Client: How does a binder grip a mostly helical surface where nonpolar patches lie among acidic and basic side chains? The target is a CdiI immunity protein domain-containing protein from the Rhizobium/Agrobacterium group, and the binder is an 88-residue minibinder.

Target sequence: MNQDFYFLGQMIGGYLHQDMDLEADSVPEAISIFAGKADAATLEGVQVDMKTFLERYHNQAEEEFAKRFGHDFVPGEIGQSVGQFFAMVTTILDNPASYSSYLDESNTV

Starting binder: MKFTVEDVKKILNEIIEAAKKDPEGFKKNASEKLLAYMPGLPNAAFLLQFDVLEAAKKAKSGEEFVKILEEKADEIIEKIKEKIEEEQ

This is the structural model for those sequences.
Amino acid sequence: MNQDFYFLGQMIGGYLHQDMDLEADSVPEAISIFAGKADAATLEGVQVDMKTFLERYHNQAEEEFAKRFGHDFVPGEIGQSVGQFFAMVTTILDNPASYSSYLDESNTV
Amino acid sequence: MKFTVEDVKKILNEIIEAAKKDPEGFKKNASEKLLAYMPGLPNAAFLLQFDVLEAAKKAKSGEEFVKILEEKADEIIEKIKEKIEEEQ
Repeated sequence: MNQDFYFLGQMIGGYLHQDMDLEADSVPEAISIFAGKADAATLEGVQVDMKTFLERYHNQAEEEFAKRFGHDFVPGEIGQSVGQFFAMVTTILDNPASYSSYLDESNTV
Repeated sequence: MKFTVEDVKKILNEIIEAAKKDPEGFKKNASEKLLAYMPGLPNAAFLLQFDVLEAAKKAKSGEEFVKILEEKADEIIEKIKEKIEEEQ
């Protein structure tokens, strides 16, 4: 159970948890940094984990995401659904420079 | 009047047409189409991107990518339709 979504959890816990000493000022920037440092197997693992998560929990995605990862991050913090967040992650992992197109969406209070 | 499976069909067809028009750029064009049209969709609709990415990984060319998506299109759309209806 706790090893389900291992790679997704590594990205979230390692890069979106603000206790980390990162250069990023936003969630999209943090994902871009992760994409530049992770190896191909880890990036693939994140993609597979996101797909499996939505296939399994699309109907309760917000609750299940918060249960598993909410101590670090939830997509609602940046005004996104889980699906929107996964689409953003997919785009940035494919092209890390694309993170800048999400900066207006990542404005936090 | 809200989001429907017809919107997902439109996106998939546009990805296929872009790959026909520019077979060498099929991976990038598919990602850009998904980004441009996906905001505001139900969570289940984002499963489309994973089926597209899986096809992109299997395909050795844009022509093969188109063949894979066209062969799977009805299956992909029906799966997503069922899940969207469960969310709405």

Consultant: It has to cover those patches while accommodating the charges around them. All structures and binding effects here are predictions, with nothing measured. At the start, the binder's third helix supplies most contacts, including salt bridges to the target's Lys51 and Glu44, while its fourth helix meets the target's loop residue His58. Each variant changes the binder and is compared with the parent sequence, the best design so far.

Client: What does Lys83 to Arg do?

Consultant: It is predicted to boost binding greatly, and becomes the parent sequence. The lysine in the fourth helix simply rests against the target's His58. Arginine keeps that contact and adds a hydrogen bond to the backbone of the target's Glu55, which may help anchor the helix.

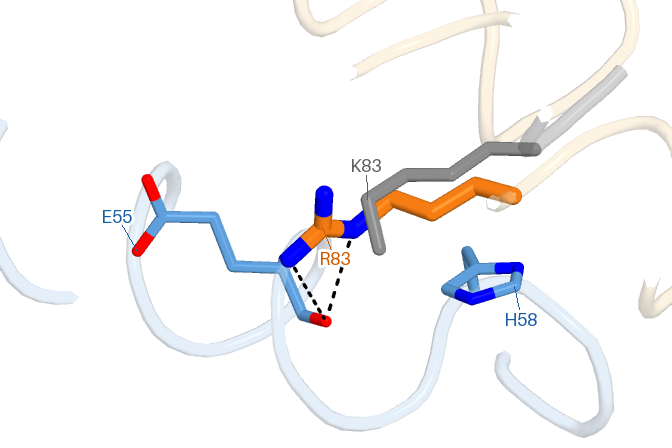
Lys83 to Arg, with the old side chain in gray, the new one in orange and the target's Glu55 and His58 in blue. Here and below, any dashes link polar atoms that lie close in one sampled model; some don't hold up in repeat predictions, and the text doesn't count them.

Client: What about Glu54 to Lys with Lys57 to Leu?

Consultant: A large predicted loss, with no reliable bound arrangement. In the parent sequence, these third-helix residues form salt bridges with the target's Lys51 and Glu44, respectively. One change would bring positive charges together and the other removes a charge, so either could be responsible.

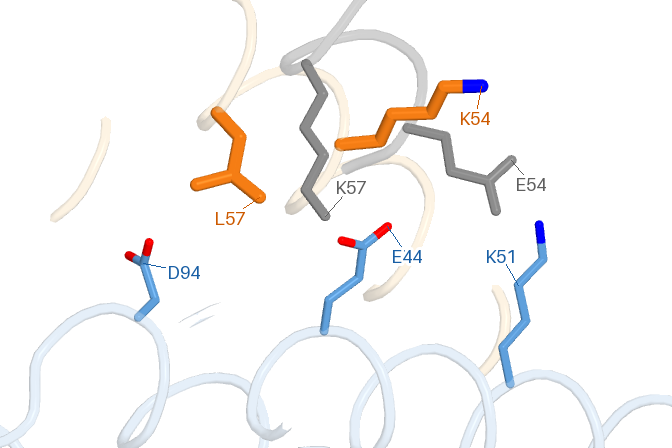
Glu54 to Lys and Lys57 to Leu, with the target's Glu44, Lys51 and Asp94.

Client: And Arg83 to Ser?

Consultant: That is expected to hurt, so arginine stays. Serine still touches the target's His58 but loses the backbone hydrogen bond to Glu55, probably because it is too short.

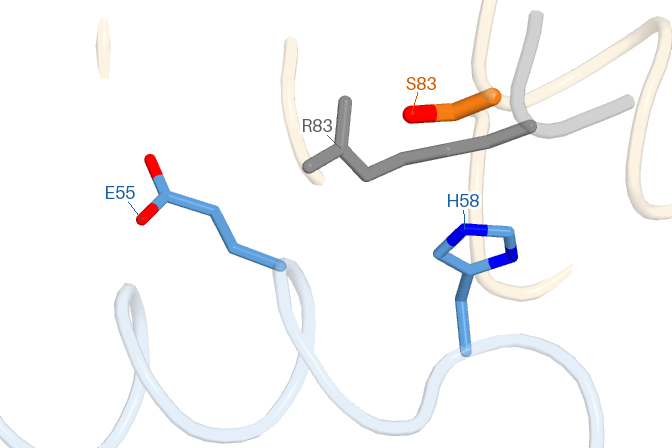
Arg83 to Ser beside the target's Glu55 and His58.

Client: How does Phe46 to Gln with Glu86 to Asp fare?

Consultant: The modelled interface deteriorates. The third-helix phenylalanine covers the target's Gly83, Gln84 and Ala87, whereas glutamine reaches only Gly83. In the fourth helix, the shorter aspartate gives up glutamate's hydrogen bond to the target's His58 and only grazes the loop. Both losses could matter.

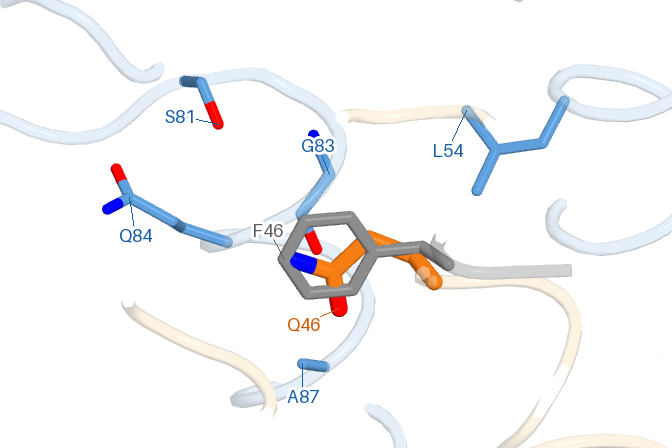
Phe46 to Gln, with the target's Leu54, Ser81, Gly83, Gln84 and Ala87.

Client: What happens with Phe46 to Glu alone?

Consultant: It is predicted to diminish binding sharply, leaving no dependable placement on the target. Glycine and alanine offer a shallow surface suited to a flat ring. Glutamate there would probably shed water without finding a compensating charge.

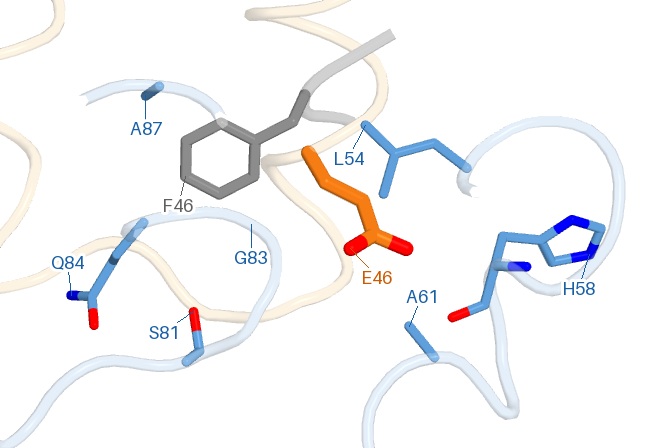
Phe46 to Glu amid the target's Leu54, His58, Ala61, Ser81, Gly83, Gln84 and Ala87.

Client: Suppose we combine Met1 to Ser with Arg83 to Lys?

Consultant: The modelled interface improves, and this becomes the parent sequence. Position 1, in a loop, makes no lasting target contact either way. Lysine now matches arginine, touching the target's His58 and bonding to the Glu55 backbone, so that bond does not require arginine. The contacts do not explain the gain.

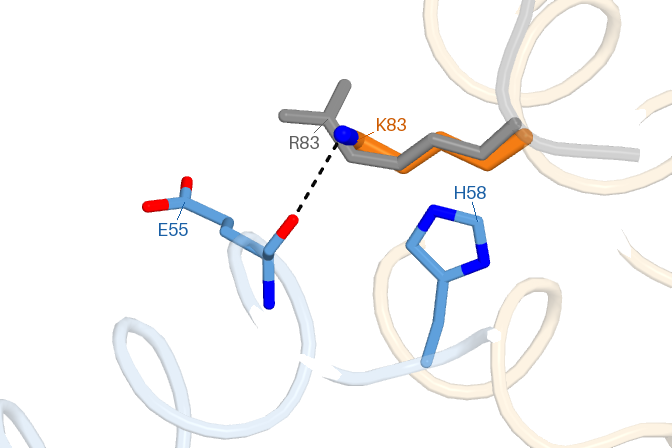
Arg83 to Lys next to the target's Glu55 and His58.

Client: What of Met38 to Tyr with Lys57 to His?

Consultant: Together they are expected to hurt badly. In the second helix, methionine touches the target's Val109, while tyrosine lies against Gln84 and Ala87 and bonds to the Gln84 backbone. Histidine, shorter than lysine and mostly neutral, loses the salt bridge to the target's Glu44. That may outweigh the new contacts, though tyrosine could itself be costly.

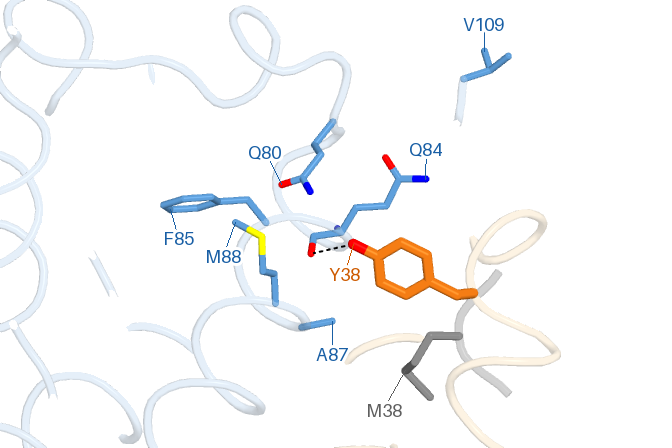
Met38 to Tyr, with the target's Gln80, Gln84, Phe85, Ala87, Met88 and Val109.

Client: How about Asp51 to Glu, Glu54 to Lys and Glu87 to Gln?

Consultant: The predicted loss is large, and no convincing complex emerges. In the parent sequence, the binder's Asp51 only brushes the target's Lys51, which pairs with the binder's Glu54. The binder's Glu87 hydrogen-bonds to the target's His58 and touches Asn59. Charge reversal at 54 is a plausible cause, but it is not isolated.

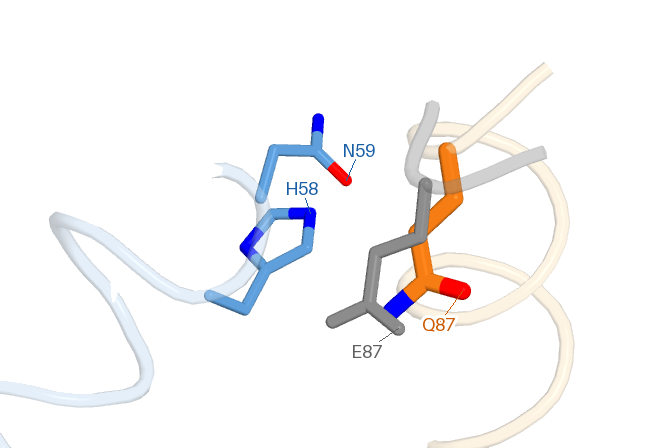
Glu87 to Gln by the target's His58 and Asn59.

Client: And Gln49 to Asp with Lys57 to Gln?

Consultant: The modelled interface deteriorates markedly. The third-helix Gln49 lies against the target's Ala87 and Thr90, whereas the shorter aspartate scarcely reaches Ala87. Neutral glutamine at 57 loses the pairing with the target's Glu44. Reduced packing and the missing salt bridge may both contribute.

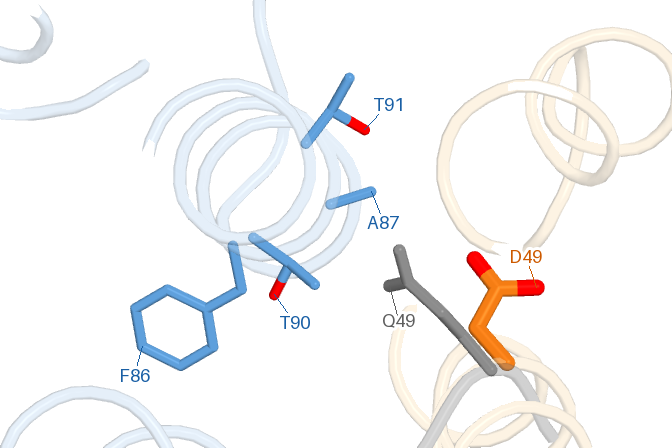
Gln49 to Asp, with the target's Phe86, Ala87, Thr90 and Thr91.

Client: What follows from Ala44 to Gly, Glu54 to His and Lys83 to Phe?

Consultant: They are predicted to diminish binding greatly. Glycine removes alanine's contact with the target's His58 and may loosen the third helix. Histidine loses the salt bridge to the target's Lys51. Phenylalanine touches the target's Leu54 and His58, but its ring cannot hydrogen-bond to the Glu55 backbone. The binder's Phe46 also shifts off the target's Gly83 and Gln84, so the disturbance appears widespread.

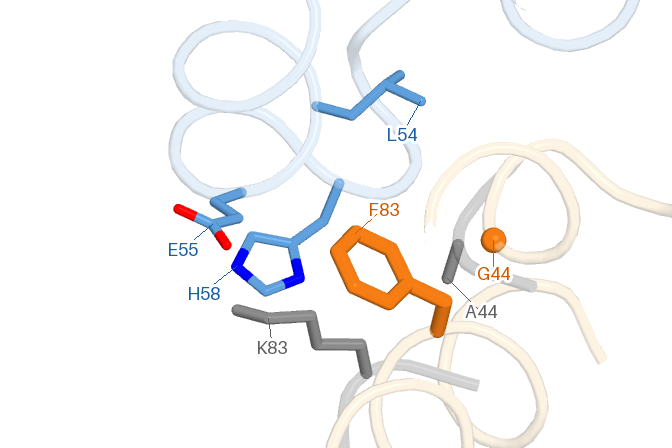
Lys83 to Phe and Ala44 to Gly near the target's Leu54, Glu55 and His58.

Client: What about Asn43 to Ser with Phe46 to Leu?

Consultant: This pair is expected to hurt severely, and its position on the target is uncertain. The third-helix asparagine hydrogen-bonds to the target's Glu62 and the Gly83 backbone. Serine may be too short to span them, and leucine lacks the flat face that phenylalanine lays on the neighbouring patch.

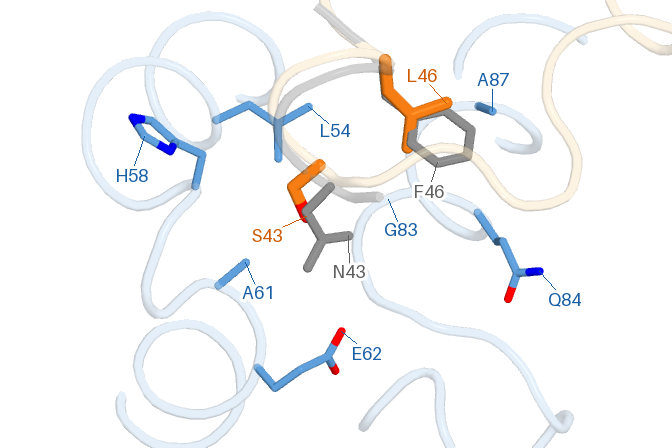
Phe46 to Leu and Asn43 to Ser, with the target's Leu54, His58, Ala61, Glu62, Gly83, Gln84 and Ala87.

Client: And Lys28 to Ala, Leu47 to Glu and Ile77 to Val?

Consultant: A large loss is predicted. Positions 28 and 77 have no persistent target contact before or after. The third-helix Leu47 nestles against the target's Leu54 and Glu55, while glutamate loses the Leu54 contact and puts a negative charge beside Glu55. The binder's Lys83 also loses its backbone hydrogen bond. Repulsion is a likely cause, although the other changes could affect the fold.

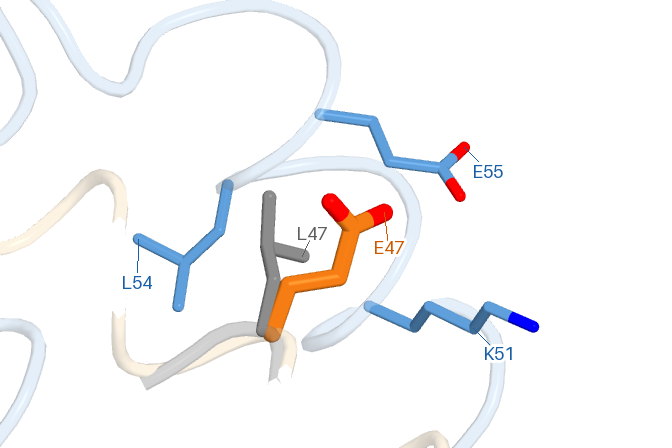
Leu47 to Glu facing the target's Lys51, Leu54 and Glu55.

Client: How do Met38 to Leu, Lys57 to Gln and Glu87 to Ala fare?

Consultant: The modelled interface deteriorates substantially. Leucine gives up methionine's contact with the target's Val109 and just skims Gln84. Glutamine again loses the salt bridge to the target's Glu44. Alanine drops glutamate's hydrogen bond and packing with the target's His58, making only a backbone bond to Asn59. Their separate costs are unknown.

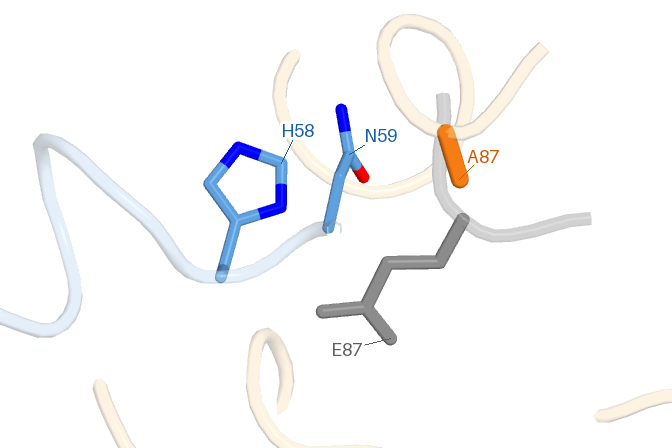
Glu87 to Ala alongside the target's His58 and Asn59.

Client: What does Ser31 to Leu do?

Consultant: It is predicted to diminish binding strongly. The second-helix serine sits against the target's Asp94 and hydrogen-bonds to it, while leucine hardly makes contact. A bulky, greasy side chain seems poorly suited to this spot beside a carboxylate.

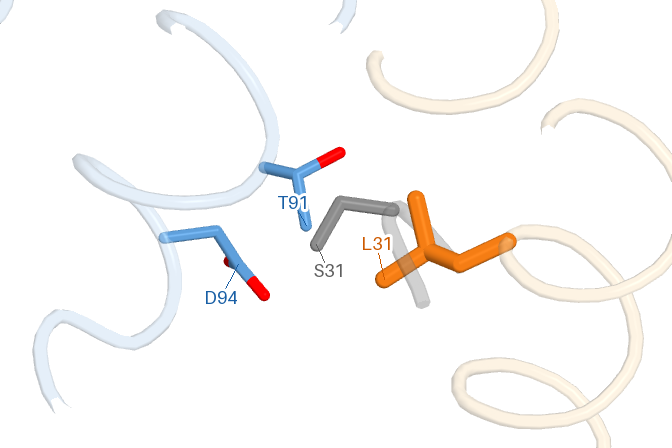
Ser31 to Leu near the target's Thr91 and Asp94.

Client: What about Ser31 to Ala, Phe46 to Tyr and Asp51 to Tyr?

Consultant: They give a predicted gain and are carried into the parent sequence. Alanine stays against the target's Asp94 without the hydrogen bond, suggesting that small size matters more at 31. Tyr46 covers the same target residues as phenylalanine. In the third helix, Tyr51 replaces a glancing contact with packing along the target's Lys51 and a hydrogen bond to Glu55. That is an attractive explanation, but no variant tests it alone.

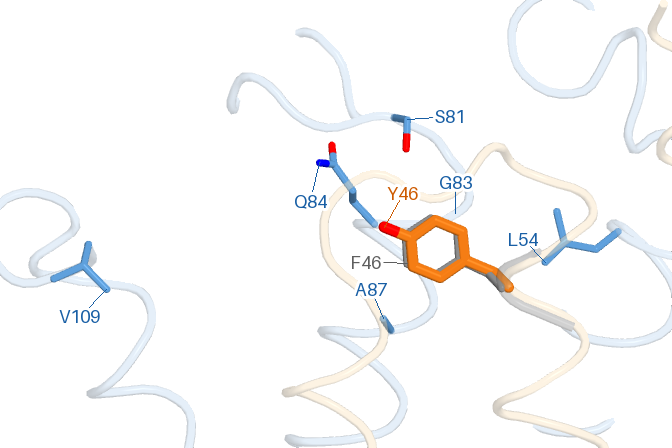
Phe46 to Tyr, with the target's Leu54, Ser81, Gly83, Gln84, Ala87 and Val109.

Client: And Tyr46 to Phe with Phe50 to Leu?

Consultant: The pair is expected to hurt considerably. Position 46 keeps its contacts. The third-helix Phe50 touches the target's Met50, Lys51 and Phe86, but leucine retains only Lys51. Since earlier parent sequences tolerate Phe46, lost nonpolar packing at 50 is the likelier cause.

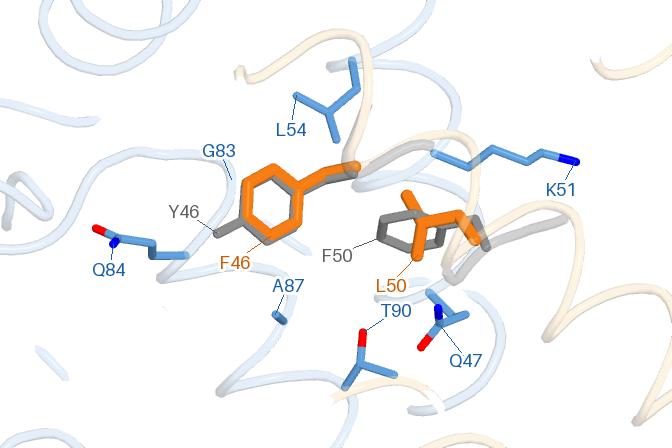
Phe50 to Leu and Tyr46 to Phe, with the target's Gln47, Lys51, Leu54, Gly83, Gln84, Ala87 and Thr90.

Client: What happens with Phe50 to Pro and Tyr51 to Ala?

Consultant: They bring a large predicted loss, with no trustworthy bound structure. Gone are the rings that lie against the target's Met50, Lys51 and Phe86, and the hydroxyl that bonds to Glu55. Proline may also distort the main contact helix.

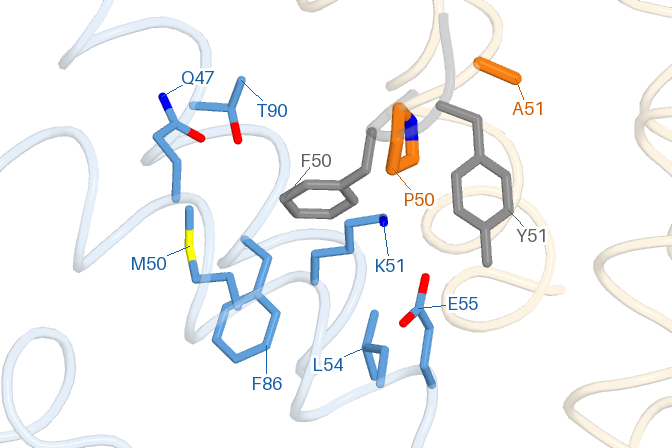
Phe50 to Pro and Tyr51 to Ala, with the target's Gln47, Met50, Lys51, Leu54, Glu55, Phe86 and Thr90.

Client: Which design comes out best overall?

Consultant: The one that differs from the start by Met1 to Ser, Ser31 to Ala, Phe46 to Tyr and Asp51 to Tyr. It is predicted to bind far better than the starting design, and its interface is modelled with confidence.

Final binder: SKFTVEDVKKILNEIIEAAKKDPEGFKKNAAEKLLAYMPGLPNAAYLLQFYVLEAAKKAKSGEEFVKILEEKADEIIEKIKEKIEEEQ

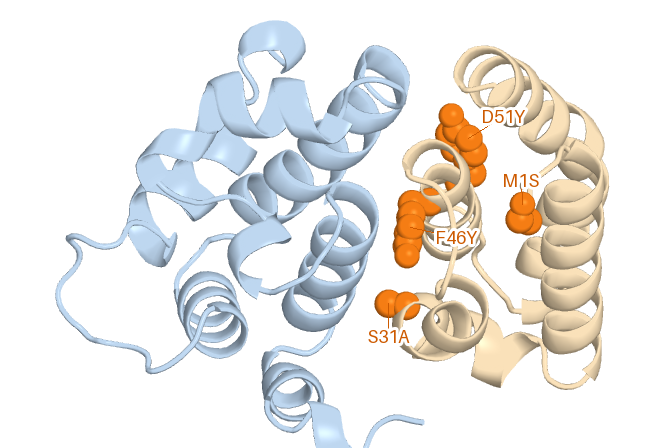
The final complex, with the target in pale blue, the binder in pale orange and the side chains that differ from the start as orange spheres.

Client: So what does this target want from a binder?

Consultant: The predictions favor a third helix with an aromatic ring at 46 over the target's Gly83, Gln84 and Ala87, phenylalanine at 50 against Met50 and Phe86, and leucine at 47 against Leu54. Around that core, they favor the binder's Asn43 and Gln49, tyrosine at 51 reaching the target's Glu55, and complementary charges: glutamate at 54 for the target's Lys51 and lysine at 57 for its Glu44.

At the edges, they favor a small residue at 31, lysine or arginine at 83 reaching the target's Glu55 backbone, and glutamates at 86 and 87 beside its His58. They disfavor acids at 46 or 47, leucine at 31, losing the ring at 50, and neutralizing or reversing the paired charges. Much of this rests on combined changes, with only positions 31, 46 and 83 varied alone.